User: The target is an N-acetyltransferase domain-containing protein from Gammaproteobacteria.

Target sequence: MDDTIDFLETAANCSLFHRISAYMTAELRESGHDQPEGSLTVADLQHAHAIFACRELSILGMIVVRLPADAEPARLYRLWIVPSARRSGIGRALMMQAERFVAGEGVQAIEFDTGQDLIPAVALYRSLDYKEKPFLERSPRSLLFRKSLASFQPEFERPTNTP

Starting minibinder sequence: MTKEERREFKKALVEALKKIEKTLNEEQKKGLKELKAVLANFFAEDDEEELFEELMRELKDPDSEAYKLIKKFIDSLS

Modelled complex:
């Protein structure tokens, strides 16, 4: 596997999250794209997990995961890859690590929304088999992506479920 | 410090963290990942010199986030 990539998983409310988020916001503003979807409040961050892809302490990218309190889907936020590391598979790796993290916590689905004009990100989510639909509650140009993780659990190998 | 010297310090730090990790249980490894996230903040490609000097200052300041996480991590080694 890739010994050169380490995934650092920690509570999201940390200096690294804030620094990377600032880079993300500055880049979006400079390129004229929409601002990052939704803001994460301090309260939200206290219950969220950040996953950083890094190589020898150099951060290549980030994603944030909020786990639910019940059977609701986990939520993803702030997928961002440093410009120099794009087109090297880091975004896909971060998404897959987030899926493994969520599944390891026993959560059966992932959901998030994003602007349809973020073309590379949308293409990535489609390539990972997320199902999408318009999310007009957010805006006319928003998409809601959802993926069931139930197929990765041992129970899918049983012909019948018990209560 | 020169760029080369900062790179060598980073390599030495990475190697030290790898050695420590081999001796840790799962709870301690979780704490180490948090510490790595804070340390990685200071090795961003574009701002290495200024961020490195900030790291050095924080490592000497008991009220800093980096110092507190190092102490928390050390305290977790029982």

All structures and binding effects discussed here are computed predictions rather than measurements.

What happens when the binder's Ala40, in helix 2, goes to Tyr?

Model: The design ranks about the same, so the starting sequence remains the incumbent. Tyrosine replaces a methyl group with a large ring bearing a hydroxyl. Neither version settles into a reliable position on the target, so there are no trustworthy contacts to compare.

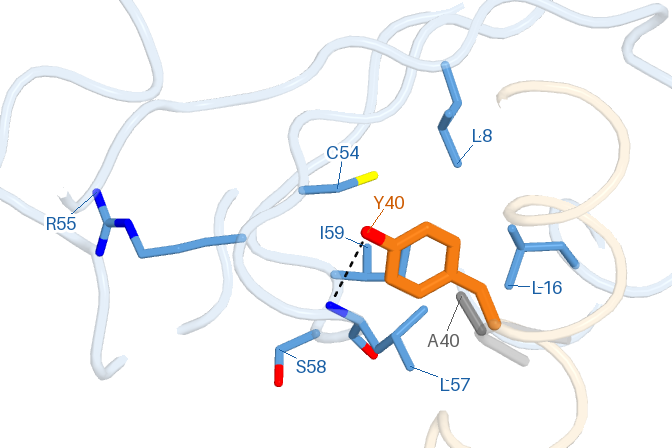
Ala40 to Tyr near target Leu8, Leu16, Leu57 and Ile59, with the old side chain in gray, the new one in orange and target residues in blue. Each close-up shows one of several predicted models, with close polar atoms joined by dashes; the text follows the consensus of the predictions, so the two can differ.

User: What about Lys36 to Arg, in the same binder helix?

Model: This substitution is predicted to impair binding and is dropped. Arginine keeps the positive charge but spreads it over a broader, flat group. Charge alone may not be what matters here, although the binder's placement is too uncertain to tell.

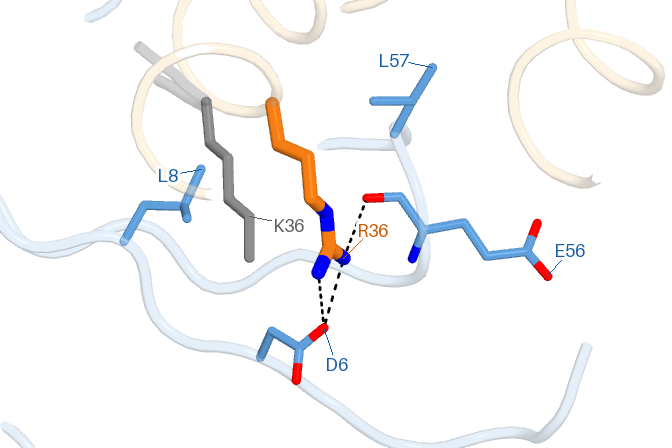
Lys36 to Arg, with target Asp6, Leu8, Glu56 and Leu57.

User: And Lys36 to Trp?

Model: It also ranks worse than the incumbent. Tryptophan removes the charge and puts a rigid double ring in place of a flexible chain. Either change could matter, and with no dependable pose before or after, contacts cannot distinguish them.

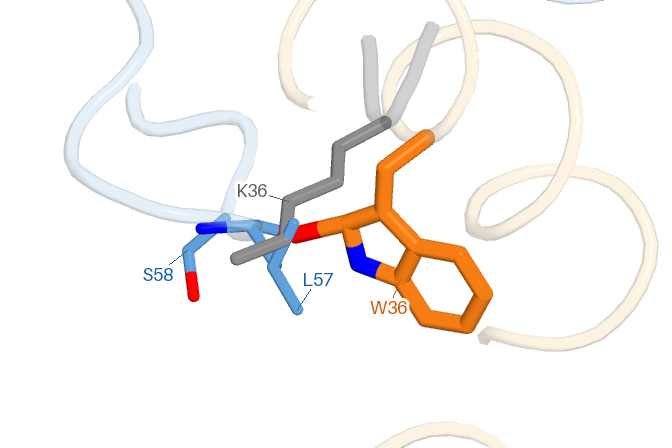
Lys36 to Trp, with target Leu57 and Ser58 and the old binder overlaid on the new pose.

User: How does Ala40 to Trp fare on the binder?

Model: The calculation disfavors it, and alanine stays. Tryptophan offers even more nonpolar surface than tyrosine, but surface helps only where it fits against a partner. The model still finds no convincing way to dock the binder.

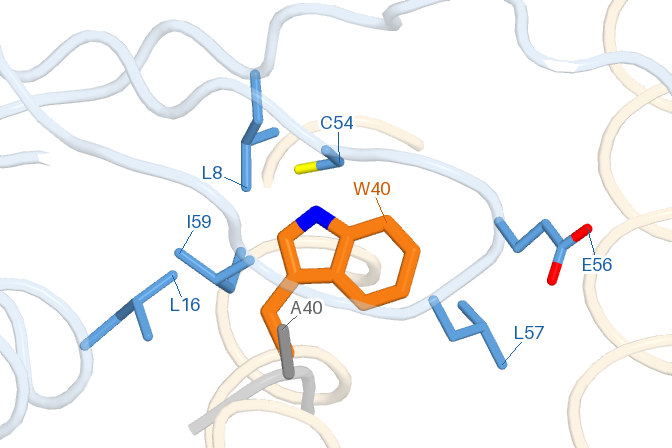
Ala40 to Trp, with target Leu8, Leu16, Cys54, Leu57 and Ile59.

User: In the binder's first helix, what does Lys10 to Tyr do?

Model: That design is predicted to bind more weakly and is set aside. Tyrosine can still donate a hydrogen bond, but it lacks lysine's charge and flexibility. Both poses are uncertain, so I cannot tie the loss to a particular target residue.

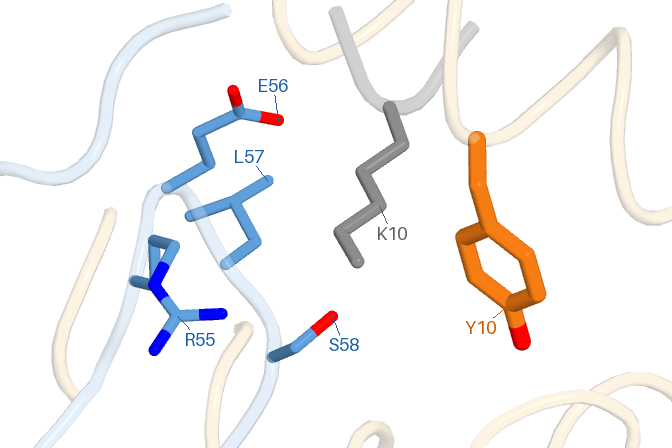
Lys10 to Tyr, with target Arg55, Glu56, Leu57 and Ser58.

User: What about Glu54 to Asp, in the binder's third helix?

Model: The ranking is essentially unchanged, and the incumbent stands. Aspartate keeps the negative charge on a side chain one carbon shorter. That difference seems to matter little while the binder has no well-defined place on the target.

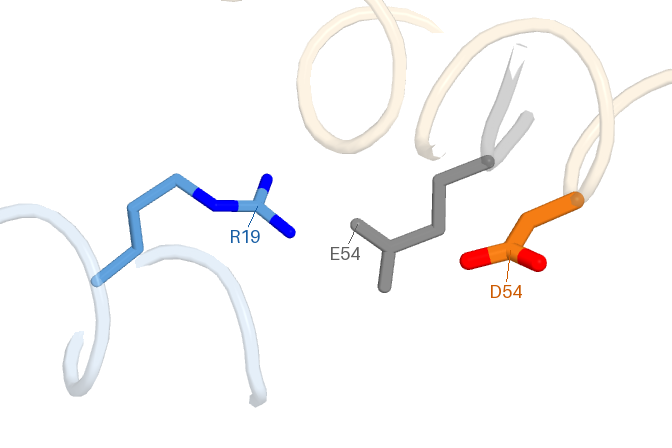
Glu54 to Asp, with target Arg19.

User: Back in helix 2, how does Ala40 to His compare?

Model: It ranks worse and is discarded. Histidine brings a smaller, more polar ring, and the pose remains unresolved. None of the three rings improves on alanine, but size alone cannot explain the pattern, since tyrosine is larger than histidine and ranks level with the start.

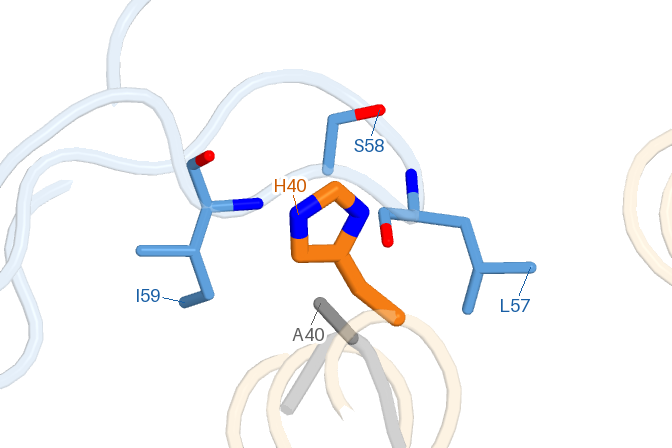
Ala40 to His, with target Leu57, Ser58 and Ile59 and the old binder overlaid on the new pose.

User: What is the effect of the binder substitution Lys36 to Pro?

Model: Proline is disfavored by the calculation. It removes the charge and lacks the backbone hydrogen that a helix uses for bonding, so it may distort helix 2. There are no reliable contacts to check, but the losses with arginine, tryptophan and proline together suggest that lysine suits this position.

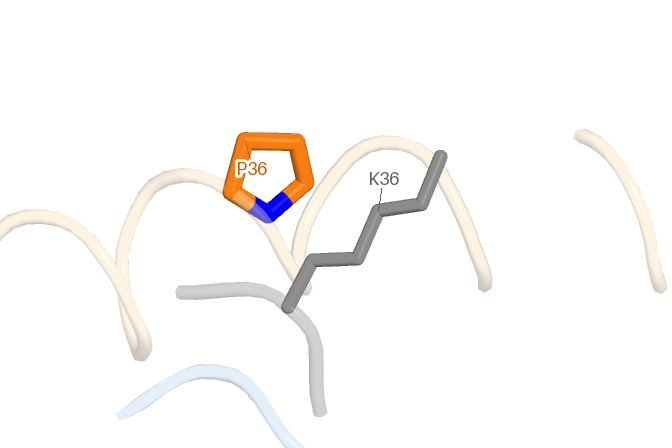
Lys36 to Pro, with the old binder overlaid on the new pose and no target residue near enough to draw.

User: And Asn41 to Ser, further along that helix?

Model: Predicted binding hardly changes, so asparagine stays. A small hydroxyl replaces the amide, keeping the position polar while shortening its reach. Neither design docks clearly enough to show a partner for it.

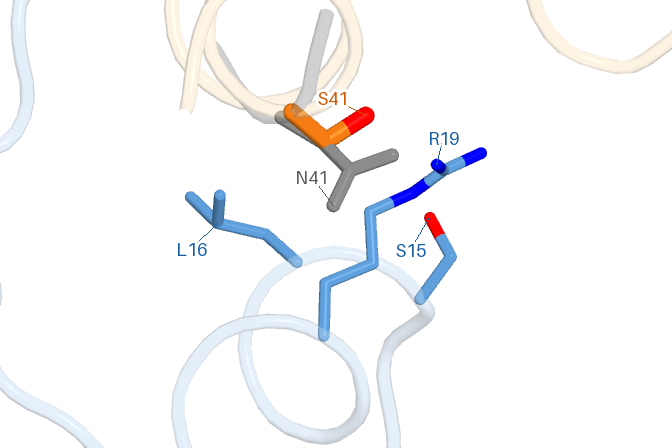
Asn41 to Ser, with target Ser15, Leu16 and Arg19.

User: What about Ala44 to Val, late in the binder's helix 2?

Model: It ranks level with the incumbent and is not kept. Valine adds a little branched, nonpolar bulk. The binder's position stays uncertain, with no sign that the extra carbons find anything useful to touch.

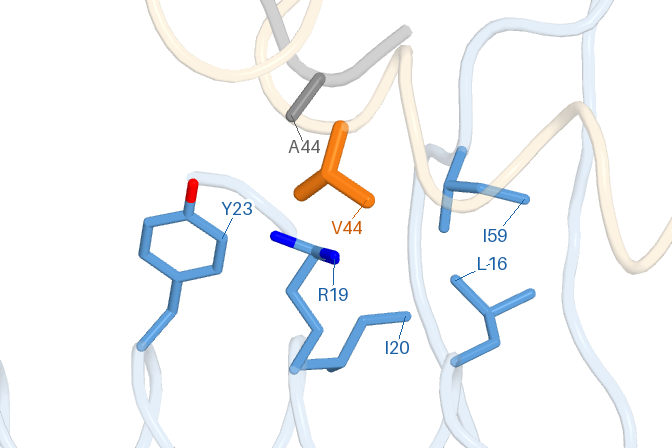
Ala44 to Val, with target Leu16, Arg19, Ile20, Tyr23 and Ile59.

User: How does Asp47 to Leu do, in the binder loop that follows?

Model: It is predicted to impair binding, so aspartate remains. Loops often accommodate aspartate well, whereas leucine is costly to leave exposed to water. That is only a possible reason, because neither design yields a credible interface.

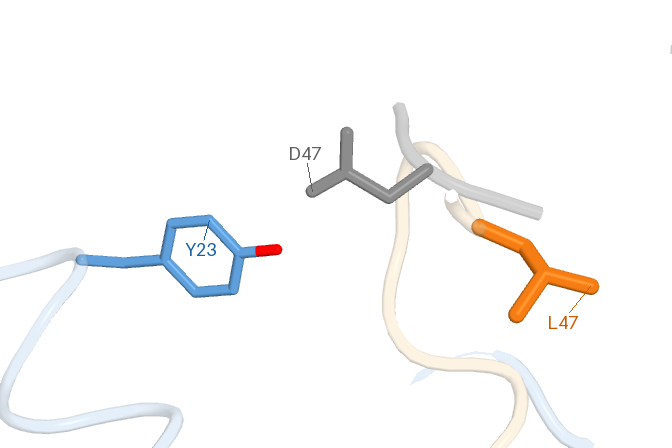
Asp47 to Leu, with target Tyr23.

User: Returning to binder helix 1, what about Lys10 to Gly?

Model: This design ranks worse and is dropped. Glycine removes the side chain entirely and tends to loosen helices. Since tyrosine is disfavored too, lysine's charge or flexible reach may be useful, though the uncertain poses cannot confirm it.

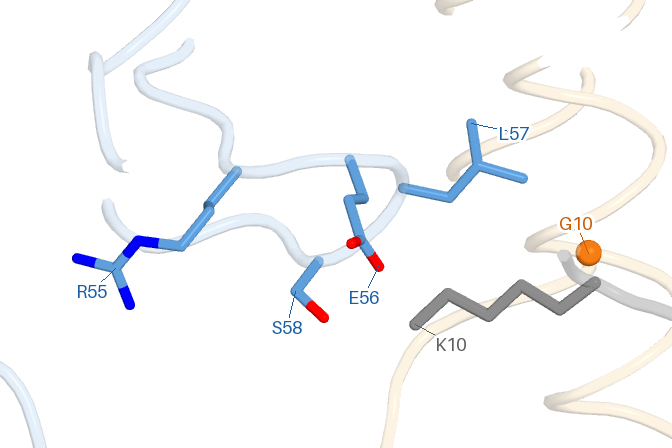
Lys10 to Gly, with target Arg55, Glu56, Leu57 and Ser58.

User: What does Asn41 to Met do to the binder?

Model: The calculation has no clear preference, and the starting design is still the incumbent. Methionine is longer and largely nonpolar, yet it fares much like serine. With the docking unresolved, this position appears fairly indifferent to side-chain chemistry.

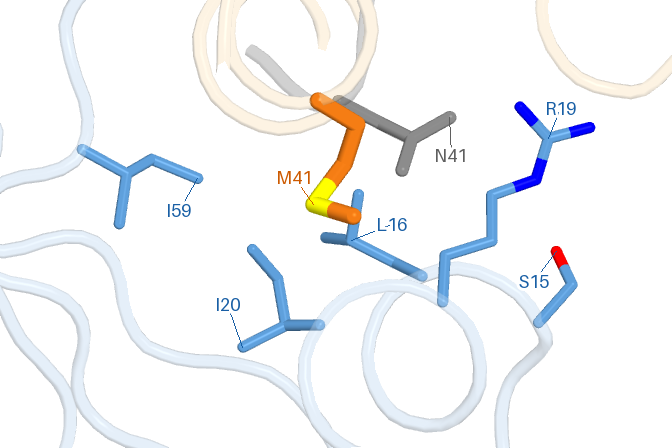
Asn41 to Met, with target Ser15, Leu16, Arg19, Ile20 and Ile59.

User: And the binder's Ala44 to Ser?

Model: This substitution is predicted to improve binding, and the design becomes the incumbent. The alanine version has no dependable pose, and the new serine makes no consistent contact with the target, so contacts do not explain the gain. Because valine makes no difference here, I would infer that the hydroxyl matters more than added bulk.

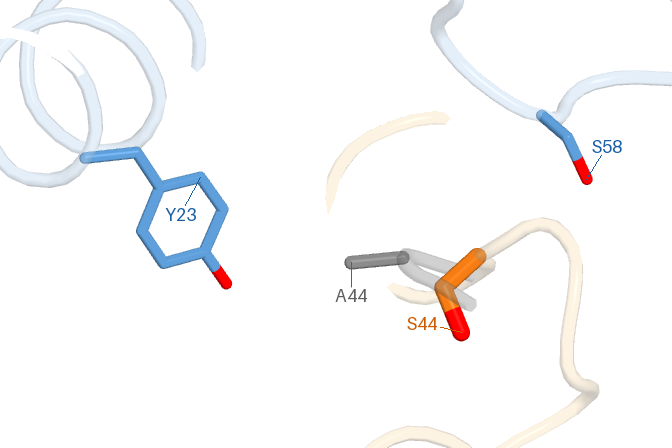
Ala44 to Ser, with target Tyr23 and Ser58.

User: With Ser44 in place, what about its neighbor in helix 2, Phe43 to Leu?

Model: The design ranks better and takes over as the incumbent. Phenylalanine rests against the target's Leu57, whereas leucine only grazes it. Elsewhere, binder Lys10 now lies against Leu57, and binder Ser44 gains a hydrogen bond to the backbone of target Ile59. A hydrogen bond between binder Glu45 and target Ser84 is lost.

The smaller side chain may let the binder seat itself differently around Leu57. A residue can thus make less contact of its own while the predicted interface improves overall.

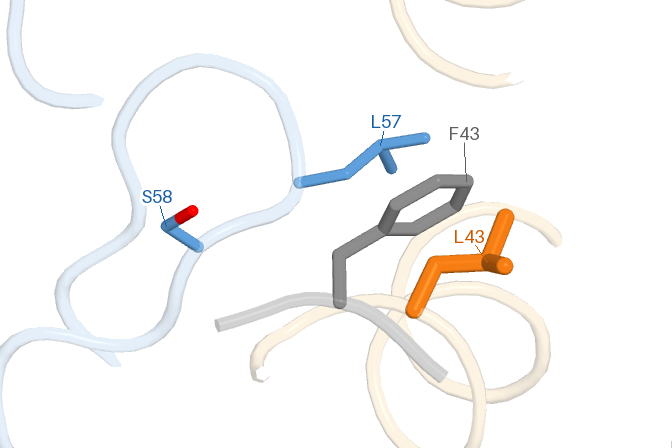
Phe43 to Leu, with target Leu57 and Ser58.

User: On top of Ser44 and Leu43, how does Ala37 to Leu fare in the same helix?

Model: It is predicted to bind more tightly, making it the new incumbent. Alanine just brushes the target's Leu8 and Leu16. Leucine nestles against Leu8, Thr10 and Phe52, all on target strands. In helix 1, binder Leu17 also comes to rest on target Leu57, and binder Lys18 on target Glu56.

The likely reason is that leucine covers a mostly nonpolar patch that alanine is too short to reach properly. That anchor may in turn help helix 1 settle against the target loop.

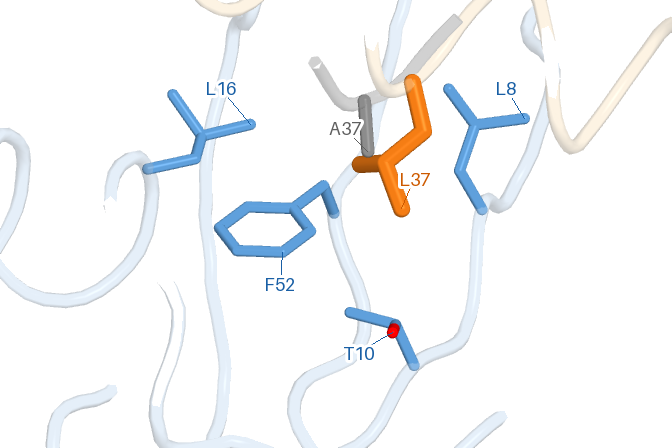
Ala37 to Leu, with target Leu8, Thr10, Leu16 and Phe52.

User: What happens with Val14 to Ser, in helix 1 of that binder?

Model: It ranks far worse, so the incumbent keeps valine. Both side chains sit against the target's Glu56 and Leu57, but binder Lys18 loses its packing and its salt bridge with Glu56. Binder Lys33 gains a salt bridge to target Glu9, which evidently does not compensate.

Valine probably shields Leu57 from water and steadies the helix where Lys18 can reach its partner. Serine touches the same residues with a smaller, polar group, so unchanged neighbors need not mean an equally good fit.

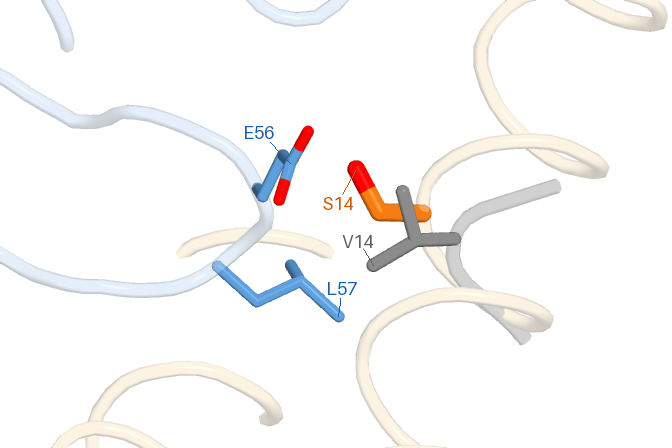
Val14 to Ser, with target Glu56 and Leu57.

User: Which design is best overall?

Model: The one combining Ala44 to Ser, Phe43 to Leu and Ala37 to Leu. It ranks far better than the start, and its interface is predicted with confidence.

Final sequence: MTKEERREFKKALVEALKKIEKTLNEEQKKGLKELKLVLANFLSEDDEEELFEELMRELKDPDSEAYKLIKKFIDSLS

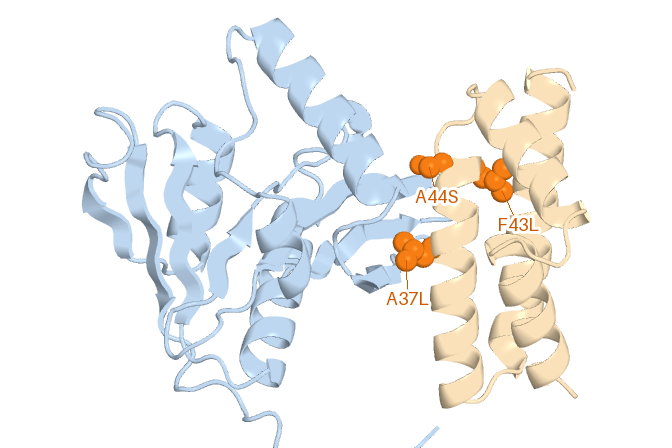
The final complex, with the target in pale blue, the binder in pale orange and the side chains that differ from the start as orange spheres.

User: What does this target want from a binder?

Model: The predictions favor a nonpolar cradle for the target's loop residue Leu57. Binder Leu13, Val14 and Leu17 supply one side from helix 1, and Leu39 and Ala40 the other from helix 2, with Lys10 and Lys36 also lying against it. Ala40 touches target Ile59 as well. Leucine at binder position 37 is favored for the patch formed by target Leu8, Thr10 and Phe52, while at position 43 leucine is preferred to the bulkier phenylalanine.

Around that core, the modelled interface uses positive charges and hydrogen-bonding groups. Binder Lys18 pairs with target Glu56, and Lys36 with Asp6. Binder Lys10 hydrogen-bonds to target Ser58, and the small, polar Ser44 to the backbone of Ile59. Binder Asn41 hydrogen-bonds to target Arg19, while binder Leu51 and Glu45 rest on target Arg19 and Tyr23, respectively. Binder Glu21 sits near the like-charged target Asp6, a possible weakness that remains untested.

Above all, the calculation disfavors replacing the nonpolar Val14 with serine. It also disfavors tyrosine or glycine at binder position 10, arginine, tryptophan or proline at 36, tryptophan or histidine at 40, and leucine at 47. Those comparisons come from the poorly docked starting design, so they are weaker guides to the final interface. Overall, the predictions favor moderately sized aliphatic side chains against the target's nonpolar patches, with lysines placed to reach the acidic residues beside them.